# A nanobody interface with trafficking protein particle complex subunit 2-like protein

The target is trafficking protein particle complex subunit 2-like protein from Cucujiformia.

Target sequence: MAVCAAIIGKDNSSKFFVTLNPDEELHFQYKVLSSLDIIEDKLATGTKGGADTKELYLGMLLSLETYKIYGYVTNTKIKFVIVVDSTNVVLRDNEIRSMFRKIHSEFADIVSNPFYIPGEPIISKNFTTSMKNIMTGTV

Starting nanobody, numbered sequentially along the chain: EVQLQASGGGLVQAGGSLRLSCAASRSISKFFGVGWYRQAPGKQRELVASIFFAGTPIYPDSVKGRFAISRDNAENTVYLQMNSLKPEDTAVYYCNTIAGRPKDFWGQGTQVTVSS

Predicted complex (target, then binder):
Amino acid sequence: MAVCAAIIGKDNSSKFFVTLNPDEELHFQYKVLSSLDIIEDKLATGTKGGADTKELYLGMLLSLETYKIYGYVTNTKIKFVIVVDSTNVVLRDNEIRSMFRKIHSEFADIVSNPFYIPGEPIISKNFTTSMKNIMTGTV
Amino acid sequence: EVQLQASGGGLVQAGGSLRLSCAASRSISKFFGVGWYRQAPGKQRELVASIFFAGTPIYPDSVKGRFAISRDNAENTVYLQMNSLKPEDTAVYYCNTIAGRPKDFWGQGTQVTVSS
């Protein structure tokens, strides 16, 4: 399961951030922003997670002692980042891809809401609950 | 693997200032975020400042407004300016980057002691 998820705008500002470990929130923000620097480097050099330049999934960005961090970039340059606890079970690549597809679907739904102001932070209890359900595998 | 060395600690009176330095072992042009951490005896390490290319620096509330992180790319060095120091800031201070293939290697820290 993922312990942290973030949605980062084209301008690299945070649009959404959630963690299952609130006492470590600052530490996870550090991890997520460090991962954004890696995403920007990959985009600048043309490096991607797959053979196809249209691949949205970037793969593993960082492998830390207790966490693995994965990235995904939409065609509109919205970035998704998830932090996965790696102390017990390593999630397979397909499971990580599935999480990102669900995150993308939820993001598309909320930005299609006529009351959502494009480019603004996402503030919604229902969205936060949906994101936590995706992170824990309870969708 | 990028290695970082922390220095500049010492003994200082409450209300005083110190500037810590964190030097990289090689070029940092493709450098990921750098974090300053501290650890007091019997406590967990805590992040006290971080700096990135892509975002603004991060500080916990306990040091916000008193600590300032900065980077000198020409010197391959990250600094932590610590002002208005308090006895509770007494700790070993470490700098770290998670961009190198990550390990729990912290290296030697630098001792900061704030006397009342």
């Amino acid at each position: 399961m993922a312990v942290c998820a973030a949605i980062i705008g084209k301008d690299n500002s945070s649009k959404f951030f959630v963690t299952l470990n609130p006492d470590e929130e600052l530490h996870f923000q550090y991890k997520v922003l460090s991962s954004l620097d890696i995403i920007e480097d990959k985009l600048a050099t043309g490096t991607k997670g797959g053979a196809d330049t249209k691949e949205l999934y970037l793969g593993m960005l960082l492998s830390l002692e207790t966490y693995k961090i994965y990235g995904y970039v939409t065609n509109t340059k919205i970035k998704f980042v998830i932090v996965v606890d790696s102390t017990n079970v390593v999630l397979r690549d397909n499971e990580i891809r599935s999480m990102f597809r669900k995150i993308h679907s939820e993001f598309a739904d909320i930005v299609s809401n006529p009351f959502y102001i494009p480019g603004e932070p996402i503030i919604s209890k229902n969205f936060t609950t949906s994101m936590k359900n995706i992170m824990t595998g309870t969708v | 693997e990028v290695q970082l060395q922390a220095s500049g600690g010492g003994l200082v009176q409450a209300g005083g200032s110190l500037r810590l330095s964190c030097a990289a072992s090689r070029s940092i042009s493709k450098f990921f975020g750098v974090g300053w951490y501290r650890q007091a005896p019997g406590k967990q390490r805590e992040l006290v400042a971080s700096i990135f290319f892509a975002g603004t620096p991060i500080y916990p509330d306990s040091v916000k407004g008193r600590f300032a992180i900065s980077r000198d790319n020409a010197e391959n060095t990250v600094y932590l300016q610590m002002n208005s120091l308090k006895p509770e800031d007494t700790a070993v201070y470490y700098c770290n980057t998670i961009a190198g293939r990550p390990k729990d290697f912290w290296g030697q820290g630098t001792q900061v002691t704030v006397s009342s």

Every structure and binding effect described here is a computational prediction, not a measurement.

## CDR2 and the target helix

The first mutant, F52I/I98Y, alters the nanobody's CDR2 and CDR3, and its predicted affinity is much lower than that of the start. Originally, F52 lies against target Y30, L33 and S34, while I98 spans target Y30, K31, S34, L62 and L64. The mutant cannot be placed reliably, so its contacts are unknown and neither mutation can be singled out. The starting sequence remains the working design.

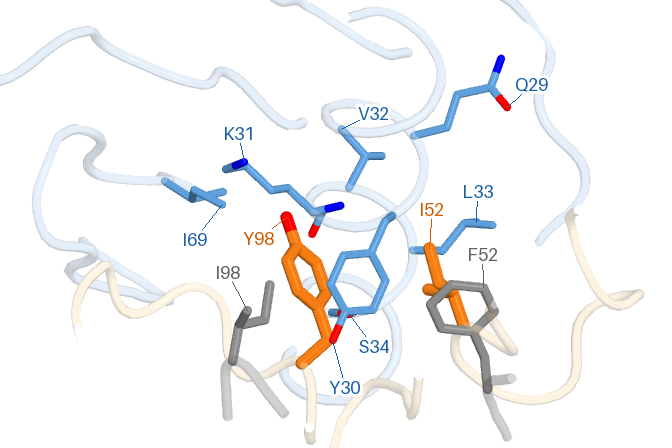
F52I/I98Y laid onto the earlier pose near target Y30, K31, L33 and S34, with old side chains gray, new ones orange and target residues blue. In every panel, a dashed line is a polar contact in that particular model; the discussion ignores those that don't recur across predictions.

With F53G/Y59T, both in CDR2, the modelled interface improves. The backbones of binder residues 53 and 54 give up hydrogen bonds to target D37, and I98 loses some packing, but P102 gains a main-chain hydrogen bond with target S63. Residue 59 only grazes target L26 in either form. A small shift in how the nanobody sits may account for the gain. Both mutations enter the working design.

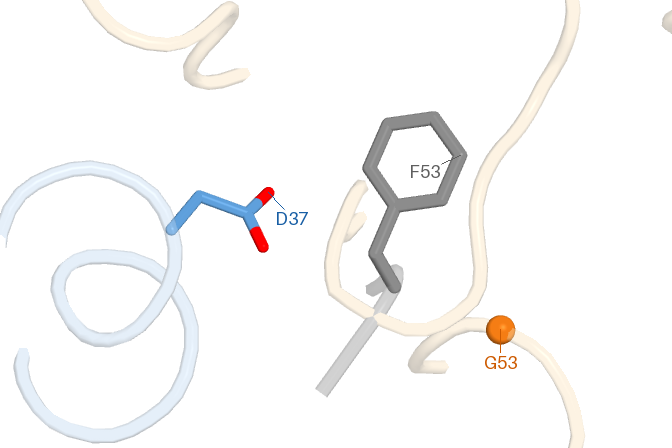
F53G beside target D37.

F52E/N96M is predicted to be strongly deleterious. It puts a carboxylate where the F52 ring meets target Y30 and L33, and removes the CDR3 amide that hydrogen-bonds to target Y30 and K31. Either change could be costly, but no dependable pose emerges to distinguish them, and both are dropped.

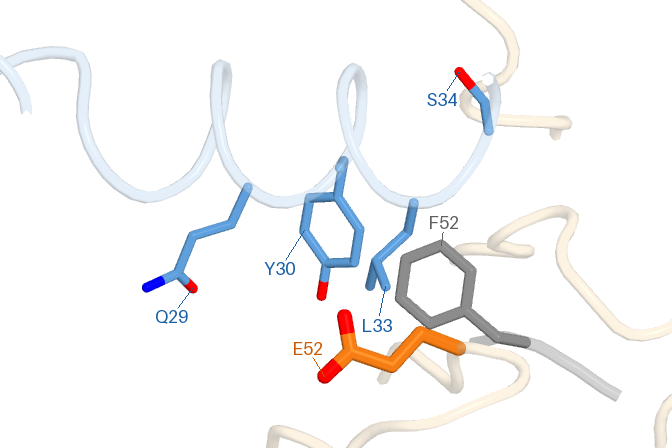
F52E with target Q29, Y30, L33 and S34.

## CDR1 and its neighbors near target L33 and D37

The single CDR1 mutation F32V has a large negative predicted effect. In the working design, F32 makes only marginal contact with target D37, and the valine mutant has no reliable placement. The contacts do not explain so large a loss.

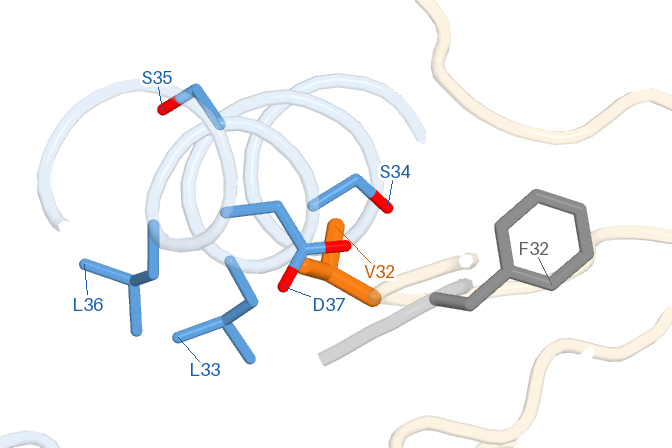
F32V superimposed on the earlier pose, alongside target L33 through D37.

F32V/F52N/P102G is far superior to the working design by the score. V32 now rests against target S34, D37 and I38. N52 trades the ring's broader packing for a hydrogen bond to the backbone of target L33, while still touching that residue. G102 preserves the main-chain bond with target S63. Nearby, the G53 backbone bonds to target D37, and I58 gains contact with target Y30 and L33.

Smaller side chains may let the loops settle closer to the helix. Since F32V alone is deleterious, its effect evidently depends on its companions, and no single mutation can take the credit. All three are carried forward.

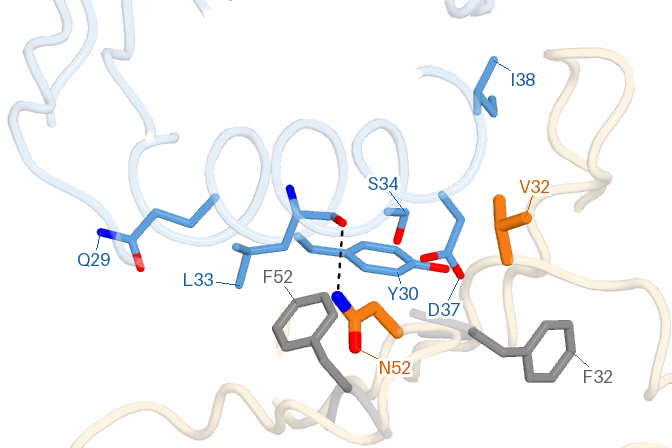
F32V and F52N with target Y30, L33, S34, D37 and I38.

## CDR3 at target Y30 and K31

Predicted affinity is much lower for N96Y/G102R/D104I. In the working design, N96 hydrogen-bonds to target Y30 and K31, G102 pairs with the backbone of target S63, and D104 forms a salt bridge with target K31 while touching target L64. The mutant yields no trustworthy pose. Added bulk and the loss of the acid are both plausible causes.

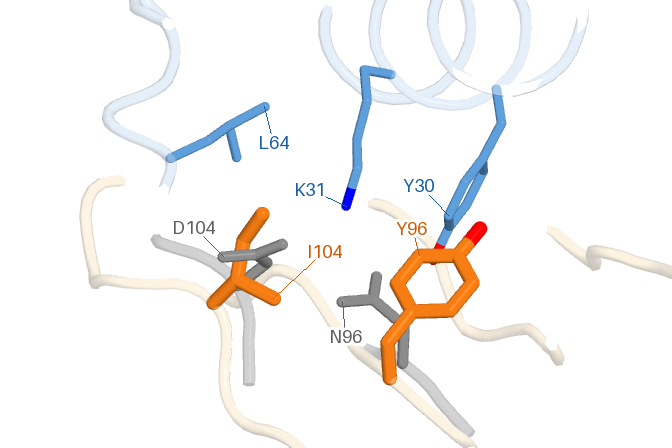
N96Y and D104I laid onto the earlier pose near target Y30, K31 and L64.

G33A/N96L also makes the modelled interface deteriorate sharply. G33 only brushes target Y30 and S34, whereas N96 is closely engaged. Leucine is about the size of asparagine but cannot make its side-chain hydrogen bonds, which suggests that polarity matters here. With no credible placement for the mutant, however, the added methyl at 33 cannot be excluded as a cause.

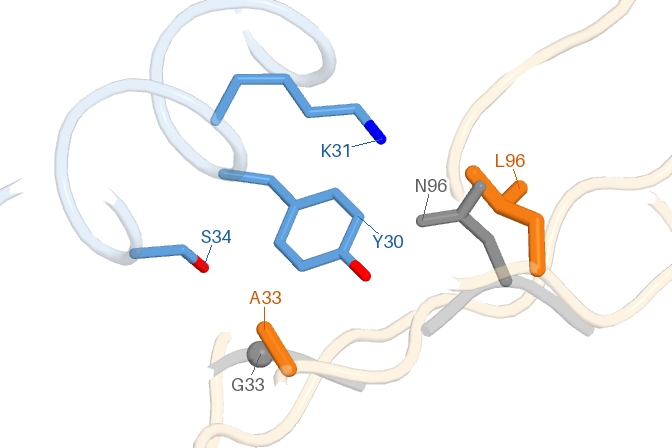
G33A/N96L overlaid on the earlier pose with target Y30, K31 and S34.

D104T, on its own, is predicted to be strongly deleterious. Threonine cannot maintain the salt bridge to target K31 and scarcely reaches target L64. The loss spreads: N96 no longer bonds to target K31 or packs against target Y30, and I98 also parts from the lysine. The aspartate probably both offsets the lysine's charge and holds it in position for neighboring binder residues.

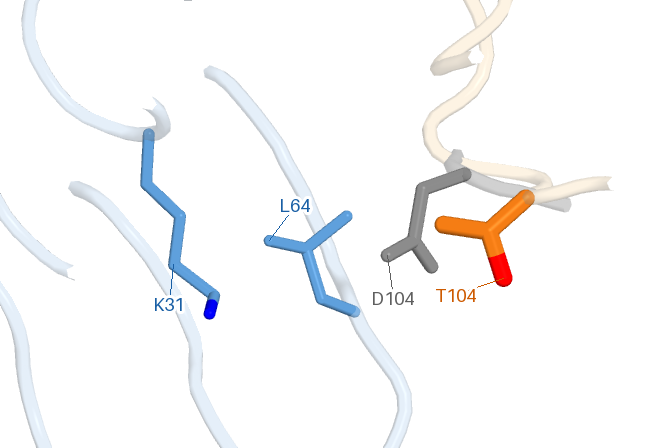
D104T beside target K31 and L64.

T56F/I98D/G102S is far inferior by the score. I98 had lain against target Y30, K31 and L62; D98 keeps the leucine contact and adds a salt bridge to target K31 and a hydrogen bond to target S34. Meanwhile, S102 loses the main-chain bond with target S63, Y37 loses its packing against target H27, and residue 56 stays peripheral. The new polar bonds may not repay these losses and the cost of stripping water from a carboxylate.

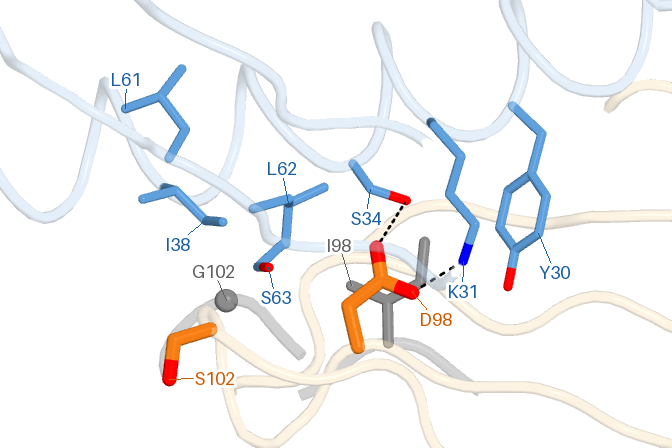
I98D and G102S among target Y30, K31, S34, L62 and S63.

For N96I/D104W, the predicted effect is strongly negative. Both polar partners of target K31 become hydrophobic residues, and the nanobody can no longer be positioned with confidence. This fits the result for D104T, although crowding by tryptophan could also contribute.

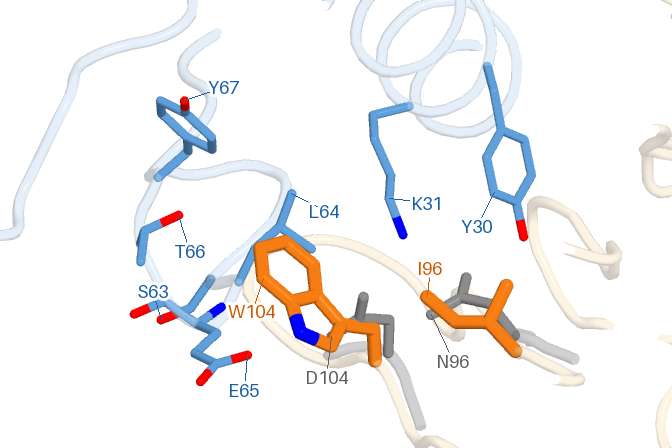
N96I/D104W laid onto the earlier pose near target Y30, K31 and L64.

## Side-chain fit along the helix

V32Q is predicted to be neutral. Glutamine keeps valine's contacts with target D37 and I38 but not with target S34, which binder I98 picks up. Position 32 thus appears to accept a longer, polar side chain that covers similar ground. The working design retains valine.

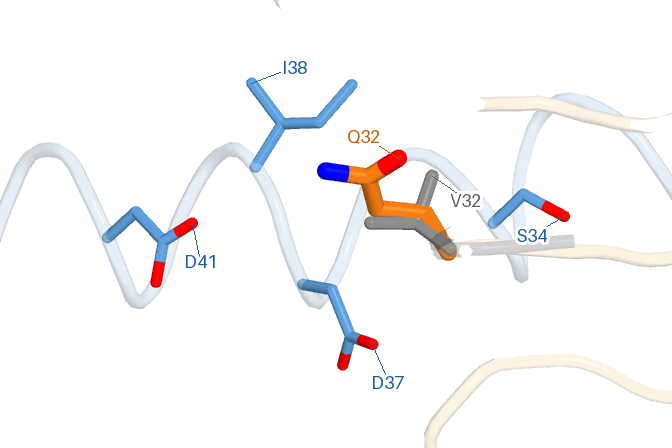
V32Q with target S34, D37, I38 and D41.

With I58F in CDR2, predicted affinity is much lower. Isoleucine fits against target L26, Q29, Y30 and L33, whereas phenylalanine keeps only target L26 and Q29. N52 and T56 gain some packing, but CDR3 loses the hydrogen bonds from N96 to target K31 and from G102 to target S63. The rigid, larger ring may displace the nanobody enough to disturb distant contacts.

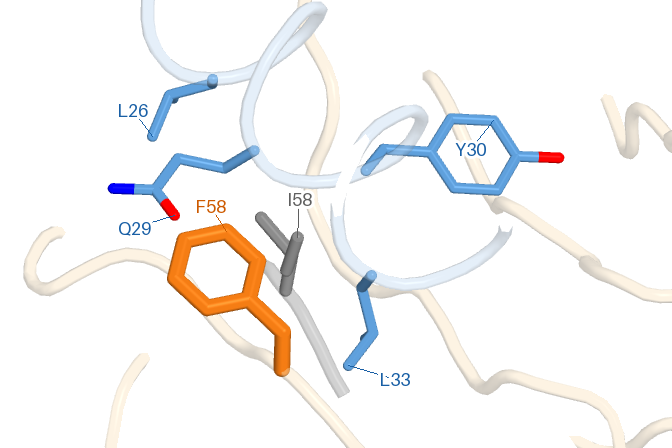
I58F facing target L26, Q29, Y30 and L33.

The modelled interface deteriorates greatly with N96S/G100Y. Serine hardly reaches target Y30 and makes none of asparagine's hydrogen bonds, and the G35 backbone also loses its bond to that tyrosine. Y100 packs against target I38, which glycine only skimmed. The lost bonds suggest that a shorter polar residue is insufficient at 96, though the pair does not isolate that mutation.

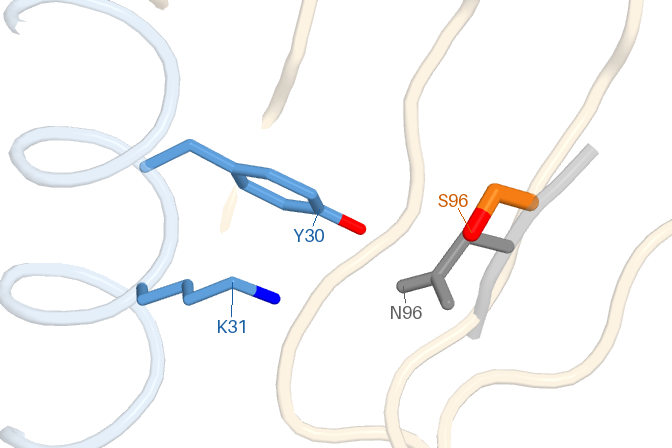
N96S beside target Y30 and K31.

G35A/A99D leaves predicted affinity about the same. At CDR1 position 35, packing against target Y30 replaces a backbone hydrogen bond to it, while N96 loses its own packing there. A99 was barely in reach of target I38, and D99 has no consistent partner. The gains and losses may roughly cancel, and neither mutation is kept.

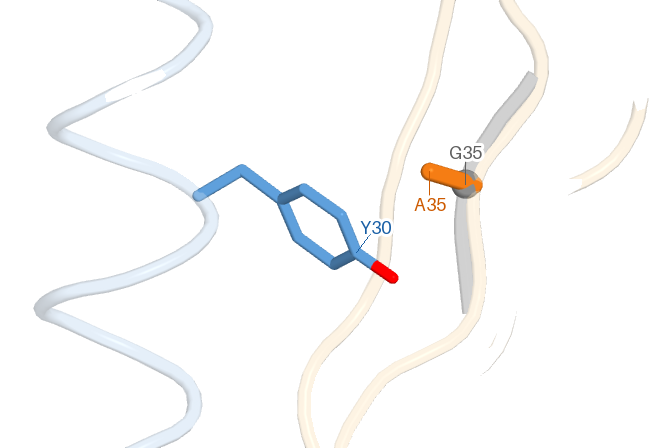
G35A next to target Y30.

V32S/N52I/I98W is far inferior by the score. It shrinks the side chain facing target S34, D37 and I38, removes the amide bonded to the backbone of target L33, and introduces a bulky indole by target Y30 and K31. No reliable pose results, so the contributions remain unresolved.

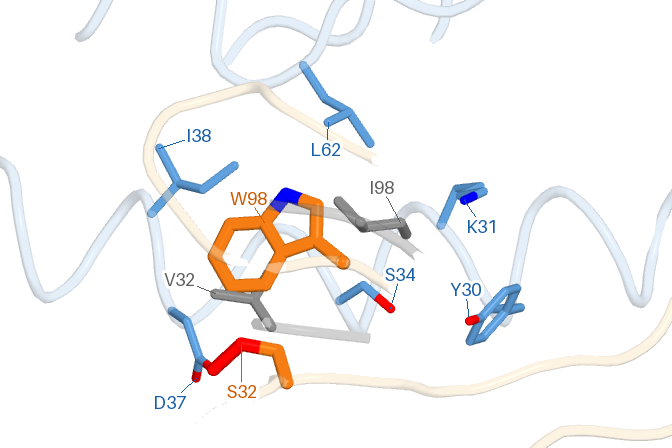
V32S and I98W superimposed on the earlier pose near target Y30, K31, S34, D37 and I38.

## The CDR3 tip and its flanks

G100R is predicted to be beneficial. Where glycine merely grazed target I38, arginine forms salt bridges with target D37 and D41 and lies against the latter. These acids sit one helical turn apart, an arrangement well suited to a long, positively charged side chain. The new pairing apparently outweighs the loss of the G53 backbone bond to target D37, and R100 joins the working design.

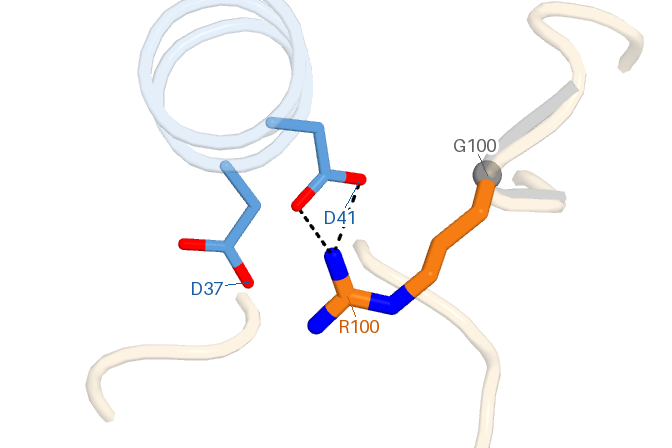
G100R with target D37 and D41.

V34T/I98G/K103F has a negative predicted effect. Glycine gives up isoleucine's packing against target Y30 and K31. Binder residue 34 remains marginal, and F103 loses lysine's faint contact with target L62 and S63. Although G53 regains its bond to target D37 and T56 meets target L33, R100 loses its bridge to target D37, and Y37 and I58 lose some packing. The missing side chain at 98 is a plausible cause, but it is not tested alone.

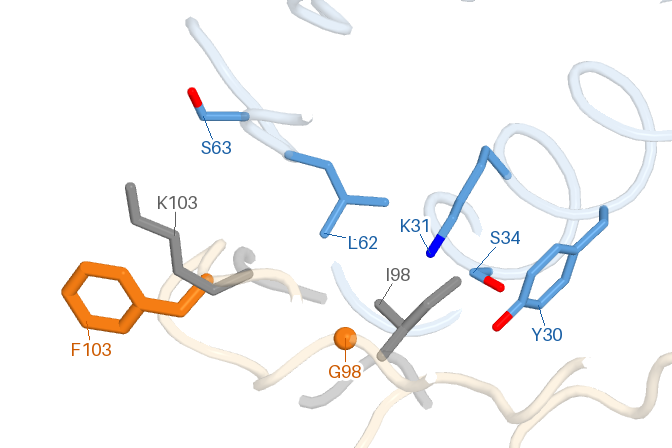
I98G and K103F near target Y30, K31, L62 and S63.

## The assembled interface

The best design overall is the working design as it stands after G100R. It carries F32V/F52N/F53G/Y59T/G100R/P102G, its interface is modelled with confidence, and its predicted affinity is much higher than that of the start.

Final sequence: EVQLQASGGGLVQAGGSLRLSCAASRSISKFVGVGWYRQAPGKQRELVASINGAGTPITPDSVKGRFAISRDNAENTVYLQMNSLKPEDTAVYYCNTIARRGKDFWGQGTQVTVSS

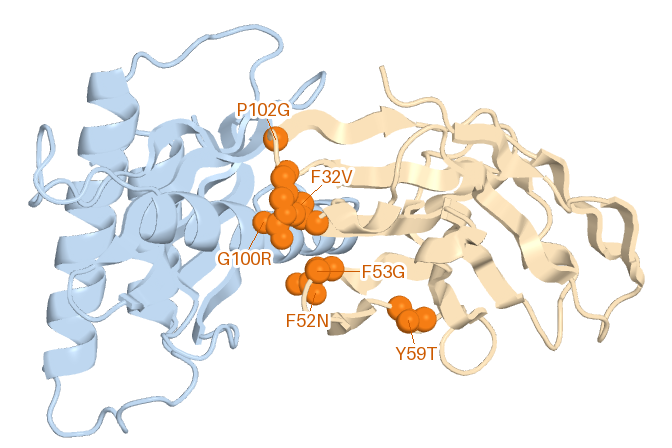
The whole final complex, with the target pale blue, the binder pale orange and side chains that differ from the start as orange spheres.

The predictions favor a binder that covers the target helix from L26 to D41, with a polar network around target Y30 and K31. An aspartate at binder position 104 has direct support from a single mutation. Asparagine also appears preferred at 96: every mutant replacing it fares much worse, though each carries other changes too.

Around that network, the models favor isoleucine at binder positions 58 and 98, alongside framework contacts from Y37, L47 and P60, which remain untested. The binder's N52 and G102 bond to the target backbone at L33 and S63, respectively, and are favored as a set with V32; in that setting, glutamine serves about equally at 32. At the acidic end of the helix, arginine at binder position 100 complements target D37 and D41.

The predictions argue against removing the polar partners of target K31 or placing phenylalanine at binder position 58. On the weaker evidence of combined mutations, they also disfavor isoleucine or glutamate at 52, and an aromatic residue, aspartate or glycine at 98.